Side-chain changes in a nanobody designed against an Apocrita ACB domain-containing protein

The target was an ACB domain-containing protein from Apocrita, possibly a single domain of a longer chain. The site was a largely helical surface, with acidic residues on one side and a hydrophobic patch on the other. All structures and effects on binding were computed predictions, not measurements.

Target sequence: MSLDQEFEQAAEYLKSLTKRPSKDEFLELYALFKQATIGDVNTDCPALFDLKGQAKWSRWNSKKGISKDKAKESYIAYTMGLLATYK

Starting nanobody (VHH): EVQLVESGGGLVQPGGSLRLSCAASDYLFSRTPLGWYRQAPGKGREFVAAISKRAVAVYADSVKGRFTISRDNSKNTVYLQMNSLRAEDTAVYYCAALPFSGEVELYWGQGTQVTVSS

Computed backbone of the complex, before any changes:
Amino acid sequence: MSLDQEFEQAAEYLKSLTKRPSKDEFLELYALFKQATIGDVNTDCPALFDLKGQAKWSRWNSKKGISKDKAKESYIAYTMGLLATYK
Amino acid sequence: EVQLVESGGGLVQPGGSLRLSCAASDYLFSRTPLGWYRQAPGKGREFVAAISKRAVAVYADSVKGRFTISRDNSKNTVYLQMNSLRAEDTAVYYCAALPFSGEVELYWGQGTQVTVSS
């Protein structure tokens, strides 16, 4: 399978989780997915009263500089960790 | 059929080092990320590290800077180099794989014991 196909399969596998990941695990998944699909953060930091939005933005921003392909690889590897933990 | 075999566990002093090996079948090694997990007595299974088939590694925060995951494609083997070992690293370490077969099917090895004790 191609890297893109593996990335898509990993995302599909996450739908089979039977338990909810922690907040930190969710933020890491979110950030890797955004870095893999969009690349470096391309939106402004949300307003201070939007705590959830700020957490998501900050985690995505921390991935700045990681190529889309490397982010896909990291997402794939991280997804396996979550599936082995929570499935 | 046995598809993943861990080895290299043992008794080691705090601060010591140990290298675990996971020999994988051709099928699993070529199609999937491989990872290491551990289970201490009375605790749930904990993610340690994983490596993609293109050698991109991710680590649990608890082992970053101390553990290194790597792969040798000529031997179908993944390694976990564990340095600066602590008592809290004592666990059975399992190798696991998740092939991209269309179904979620986790493969586990039988585990290898790592004991960090003075």
């Amino acid at each position: 399978m191609s890297l893109d196909q593996e990335f898509e399969q990993a995302a599909e596998y996450l739908k089979s989780l039977t338990k909810r990941p922690s907040k930190d695990e969710f933020l890491e998944l979110y950030a890797l997915f955004k870095q893999a699909t969009i690349g470096d953060v391309n939106t402004d930091c949300p307003a201070l009263f939007d705590l959830k939005g700020q957490a998501k933005w900050s985690r995505w921003n921390s991935k700045k500089g990681i190529s889309k392909d490397k982010a896909k690889e990291s997402y794939i590897a991280y997804t396996m960790g979550l599936l082995a933990t929570y499935k | 059929e046995v598809q993943l075999v861990e080895s290299g566990g043992g008794l080691v002093q705090p601060g010591g080092s140990l290298r675990l090996s996971c020999a994988a079948s051709d099928y699993l090694f070529s199609r999937t990320p491989l990872g290491w997990y551990r289970q201490a007595p009375g605790k749930g299974r904990e993610f340690v590290a994983a490596i993609s088939k293109r050698a991109v590694a991710v680590y649990a925060d608890s082992v970053k800077g101390r553990f290194t995951i790597s792969r040798d494609n000529s031997k179908n083997t993944v390694y976990l180099q564990m340095n600066s070992l602590r008592a809290e690293d004592t666990a059975v370490y399992y190798c696991a794989a998740l092939p991209f077969s269309g179904e979620v099917e986790l493969y586990w090895g039988q585990g290898t014991q790592v004991t960090v004790s003075s």

Numbering is sequential along each chain, and residues belong to the nanobody unless marked as the target's. Initially, K53 and R54 of CDR2 formed salt bridges with target E6, and R54 also paired with target E73. CDR3 gathered around target Y13, while CDR1 and the framework lay against the helix bearing target M80. Each design was compared with the baseline, the best design up to that point.

A96L and A97L, in CDR3, left predicted binding essentially unchanged and were not kept. L96 packed against target M80, which the alanine had only grazed, whereas position 97 stayed marginal. Extra hydrophobic contact here brought no evident benefit.

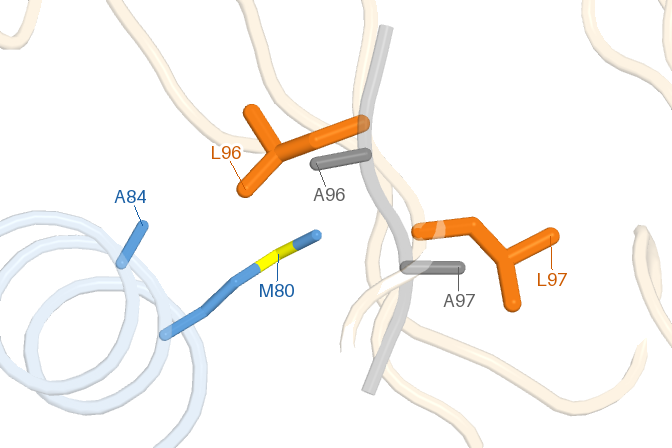
A96L and A97L near target M80 and A84, with old side chains in gray, new ones in orange and target residues in blue. Throughout, dashed lines are the polar contacts of just the one model drawn; the text counts only contacts that most of the models share.

With K53M, R54Y and V56N in CDR2, predicted affinity fell. The model could not place this design reliably, so its contacts were unknown. Removing the positive charges that faced target E6 and E73 was a plausible cause, although a polar asparagine also replaced the valine lying against target K70, E73 and S74.

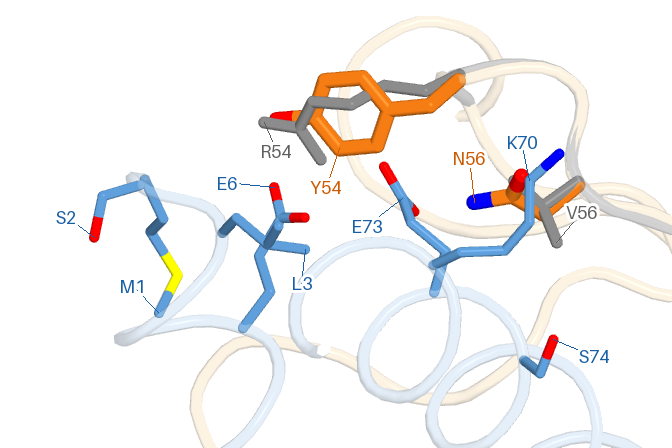
V56N and R54Y laid onto the baseline pose, near target L3, E6, K70, E73 and S74.

L34M, L98M and E103K improved predicted binding and became part of the baseline. In CDR3, M98 kept the leucine's contacts with target Y13, M80 and L83, and its flexible chain may have fitted them better. K103 retained a backbone hydrogen bond to target Y13, though P99 lost its own, and CDR1 position 34 still only brushed target M80. The contacts did not explain the gain.

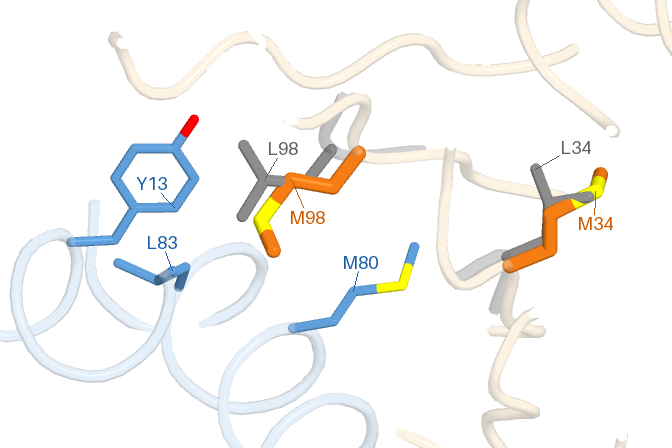
L98M and L34M with target Y13, M80 and L83.

G35Y and S101T made the nanobody far less likely to bind, by the model, and no dependable pose emerged. G35 in CDR1 had lain just within reach of target M80, perhaps with no room for an aromatic ring. Threonine may also have disturbed the CDR3 backbone where S101 had hydrogen-bonded to target Y13.

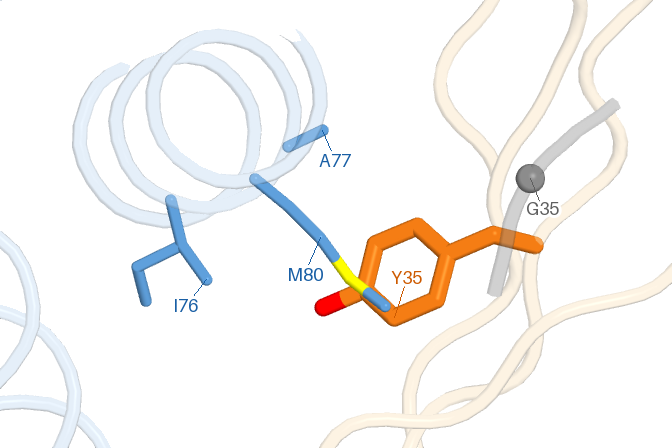
G35Y beside target I76, A77 and M80.

After F100L and E105R in CDR3, predicted affinity rose, and both changes were carried forward. F100 had touched target M1, E6, Q9, Y13 and I76, while the smaller leucine reached only target E6 and Y13. P99 regained its backbone bond to target Y13 as K103 lost its own, and L106 added packing against target M80 and L83, suggesting that the loop had resettled. Position 105 made no stable contact before or after, but its charge reversal could have contributed.

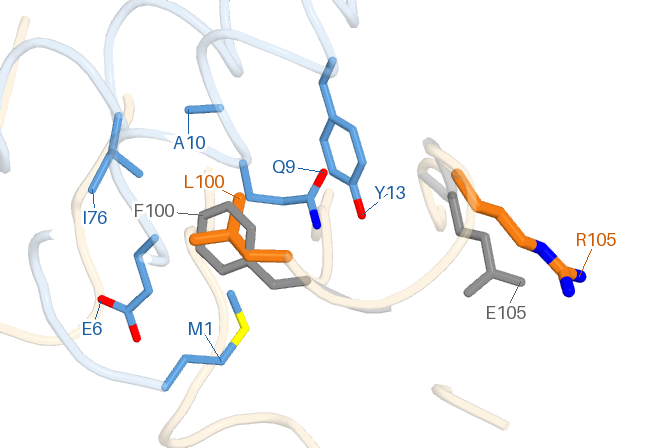
F100L and E105R with target M1, E6, Q9, Y13 and I76.

P33V, M98L and P99D together reduced predicted binding. In CDR1, V33 kept target M80 and exchanged target I76 for A77. Positions 98, 99 and 100 all lost contact with target Y13 as CDR3 picked up target M1 and Q9, and R54 lost its salt bridge to target E6. A looser hold on the tyrosine may have contributed to the decline.

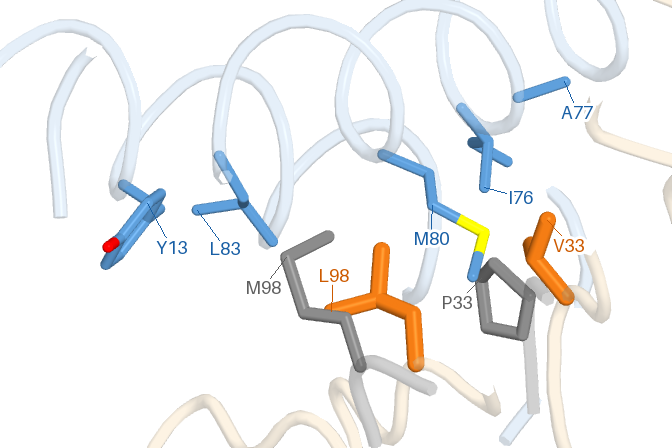
M98L and P33V with target Y13, I76, A77, M80 and L83.

The CDR3 changes M98L, G102P and K103R lowered predicted affinity sharply. L98 again missed target Y13, the backbone bonds from positions 99 and 102 to that residue disappeared, and R103 remained as peripheral as the lysine. Proline restricts the backbone and lacks an amide hydrogen, so it may have been unable to take over the glycine's role.

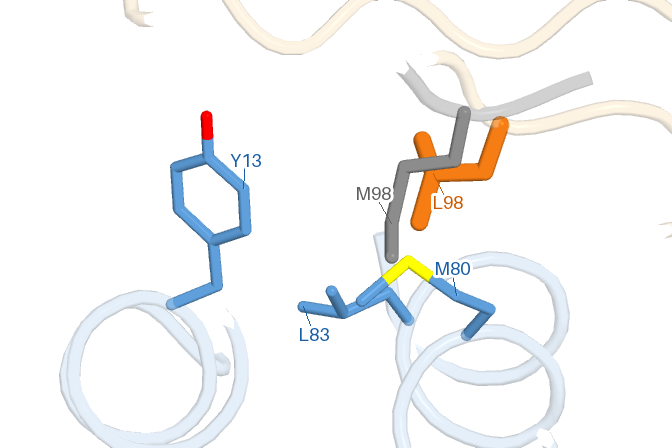
M98L with target Y13, M80 and L83.

A design carrying R54L, L100Y and L106W was much less likely to bind, by the model, and its placement was uncertain. Leucine could not replace the salt bridges from R54 to target E6 and E73. The larger aromatic side chains may also have crowded CDR3, where L100 had met target E6 and Y13, and L106 had met target M80, L83 and A84.

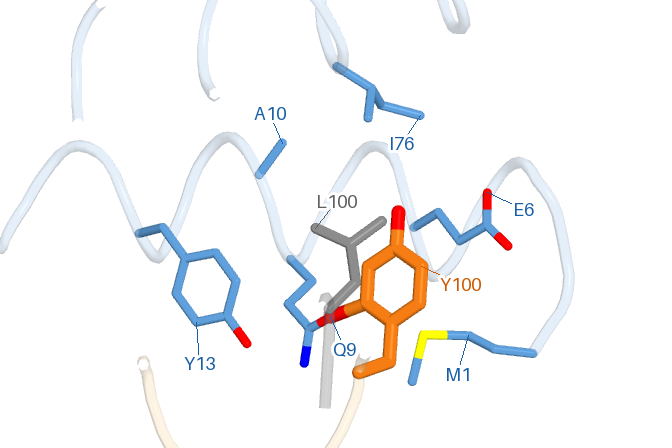
L100Y among target E6, Q9, Y13 and I76.

R54Y, V58I and A97G led to a fall in predicted affinity. Y54 still rested on target E73 but formed no salt bridges, and framework Y37 lost its hydrogen bonds to the backbone of target M80 and G81. These losses probably outweighed any benefit from I58, which reached target Y78 as well as S74 and A77. Position 97 remained at the fringe of target M80.

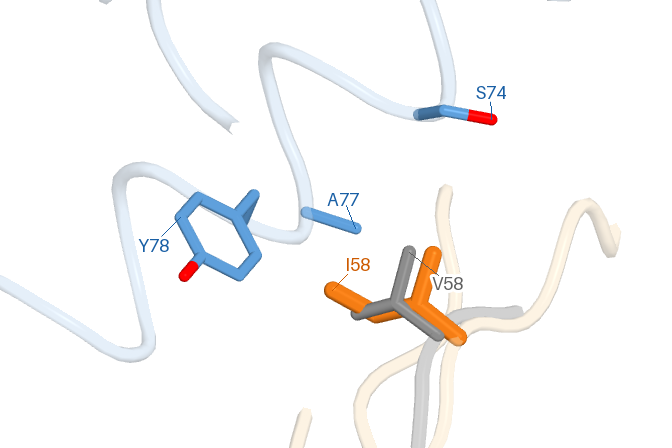
V58I with target S74, A77 and Y78.

With P33T, R54K and S101G, predicted binding was greatly reduced, and the complex could not be modelled with confidence. Lysine preserved the charge facing target E6 and E73, but may have lacked the reach and hydrogen-bonding geometry of arginine. A polar threonine beside target M80, or a more mobile backbone beside target Y13, could equally have been responsible.

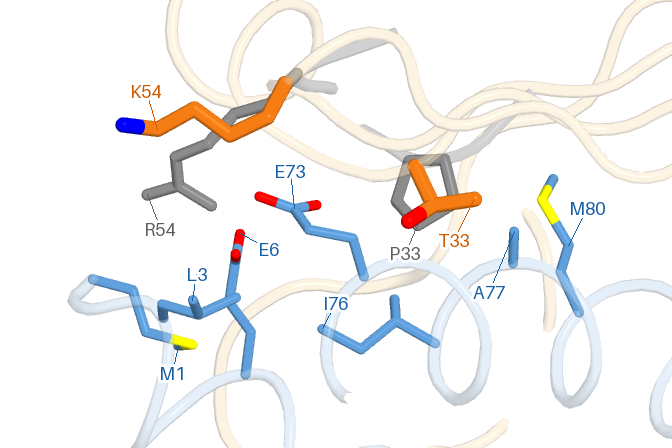
R54K and P33T with target L3, E6, E73, I76 and M80.

T32S, P33V and M98F made binding less likely, by the model. S32, like the threonine, had no lasting contact, and V33 again traded target I76 for A77. F98 touched the same target residues as methionine, but P99 lost its backbone bond to target Y13, possibly because the rigid ring displaced the loop.

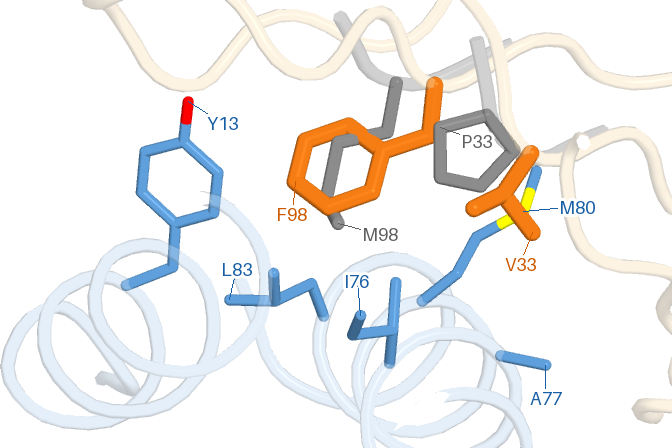
M98F and P33V with target Y13, I76, A77, M80 and L83.

T32S, P33V and A55D raised predicted affinity, giving a new baseline. V33 packed only against target M80, and positions 32 and 55 still made no stable contact. L100 moved from target Y13 to I76, and L106 withdrew from target M80 and L83. These contacts offered no clear reason for the gain. Since the preceding design shared both CDR1 changes, the difference between them lay in keeping M98, adding D55 in CDR2, or both.

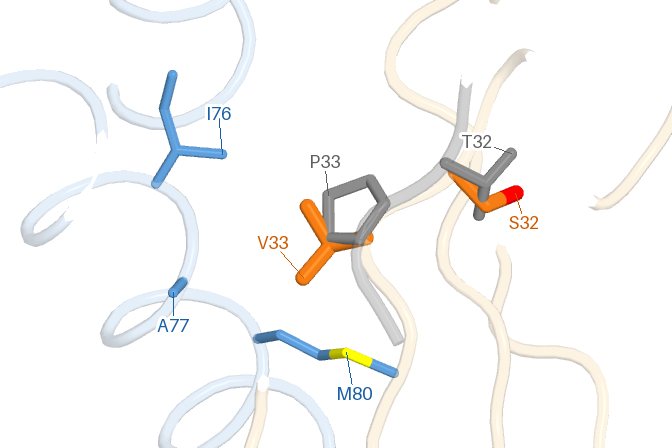
P33V and T32S near target I76, A77 and M80.

Following K53Q, V56S and M98K, predicted affinity dropped steeply, and no trustworthy pose was found. The changes removed the charge paired with target E6, shrank the side chain lying on target E73 and S74, and put a charge where M98 had met target Y13, M80 and L83. Burying lysine in that hydrophobic patch would probably be costly, but its effect was not isolated.

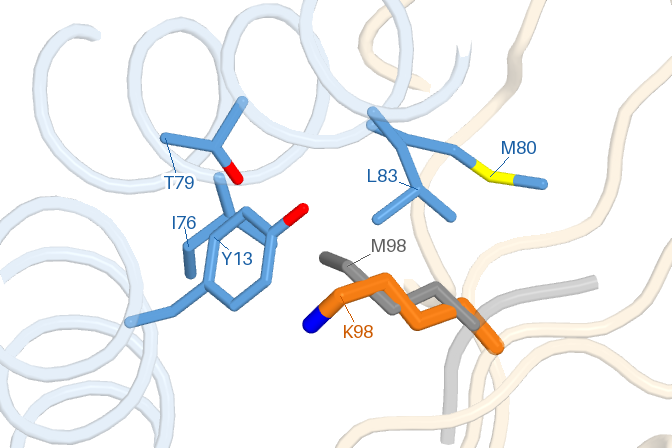
M98K among target Y13, I76, T79, M80 and L83.

V56H, V58W and L100H greatly reduced predicted binding and left the pose unresolved. The CDR2 valines had sat against target E73, S74 and A77, where bulky rings may not have fitted. Histidine was also a more polar partner than L100 for target I76.

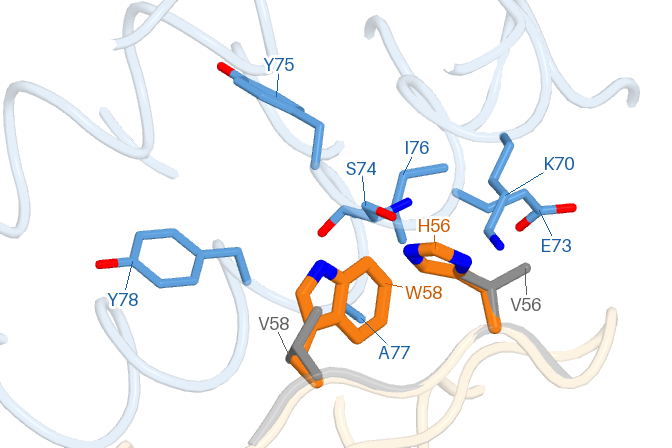
V58W and V56H laid onto the baseline pose, near target K70, E73, S74, A77 and Y78.

With V58L and V104Q, the nanobody was far less likely to bind, by the model. L58 exchanged target S74 for Y78, while A50 and V56 lost packing on the same helix. In CDR3, Q104 kept target Y13 but gave up the valine's contacts with target L83 and K87, and a backbone bond to target Y13 passed from S101 to R105. Compact valines may have allowed closer seating at either position.

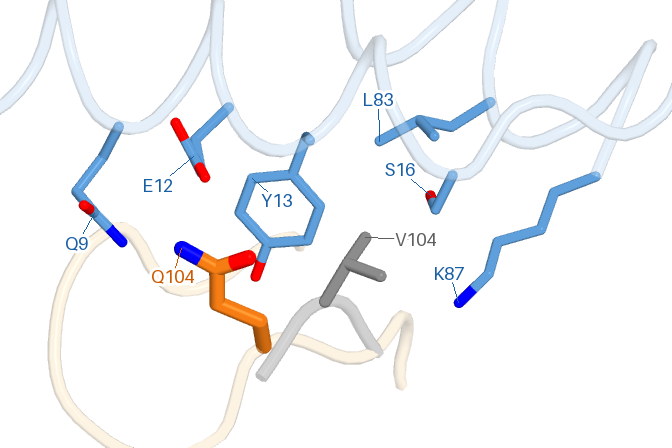
V104Q with target Y13, S16, L83 and K87.

V33T, R54Q and M98L caused a large fall in predicted affinity. T33 kept target M80 and added A77, and L98 retained the methionine's partners. Neutral Q54 still touched target E73 but lost the salt bridges and the contact with target L3. This was the likeliest cause, given that every design replacing R54 fared worse, although always alongside other changes.

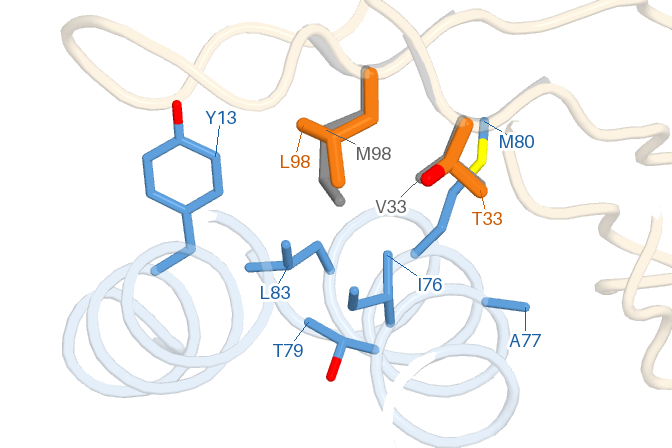
M98L and V33T with target Y13, A77, M80 and L83.

The best design overall combined T32S, P33V, L34M, A55D, L98M, F100L, E103K and E105R. Its predicted binding was far better than that of the starting nanobody, and its interface was modelled with confidence.

Final sequence: EVQLVESGGGLVQPGGSLRLSCAASDYLFSRSVMGWYRQAPGKGREFVAAISKRDVAVYADSVKGRFTISRDNSKNTVYLQMNSLRAEDTAVYYCAAMPLSGKVRLYWGQGTQVTVSS

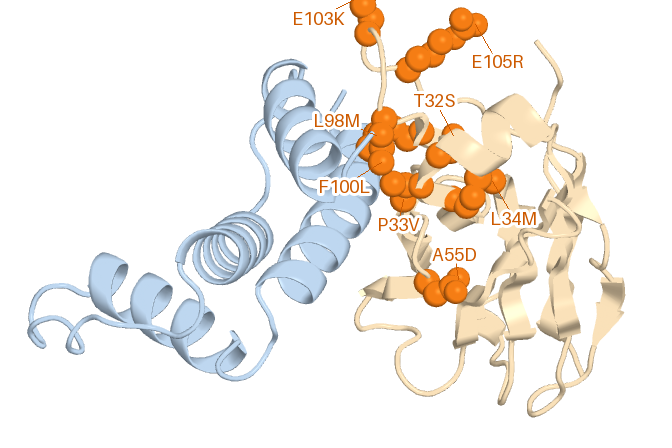
The whole final complex, with the target in pale blue, the nanobody in pale orange and side chains that differ from the start as orange spheres.

Taken together, the predictions favored K53 and R54 opposite the acidic patch of target E6 and E73, supported by a hydrogen bond from S52. They favored compact side chains at 50, 56 and 58 along the helix at target S74 and A77, and hydrophobic ones, namely V33, flexible M98 and V104, around target Y13, M80 and L83. In CDR3, the preferred design placed L100 against target E6 and I76 and bonded to target Y13 through the backbone of P99, S101 and G102. The unvaried aromatic residues Y37, F47 and W108, with L106, covered target G81 and A84. Because changes came in groups, what to avoid remains an inference, but the predictions disfavored replacing R54 or M98, adding bulk at 35 or 58, placing polar side chains at 33, 56 or 104, and disturbing the CDR3 backbone around target Y13.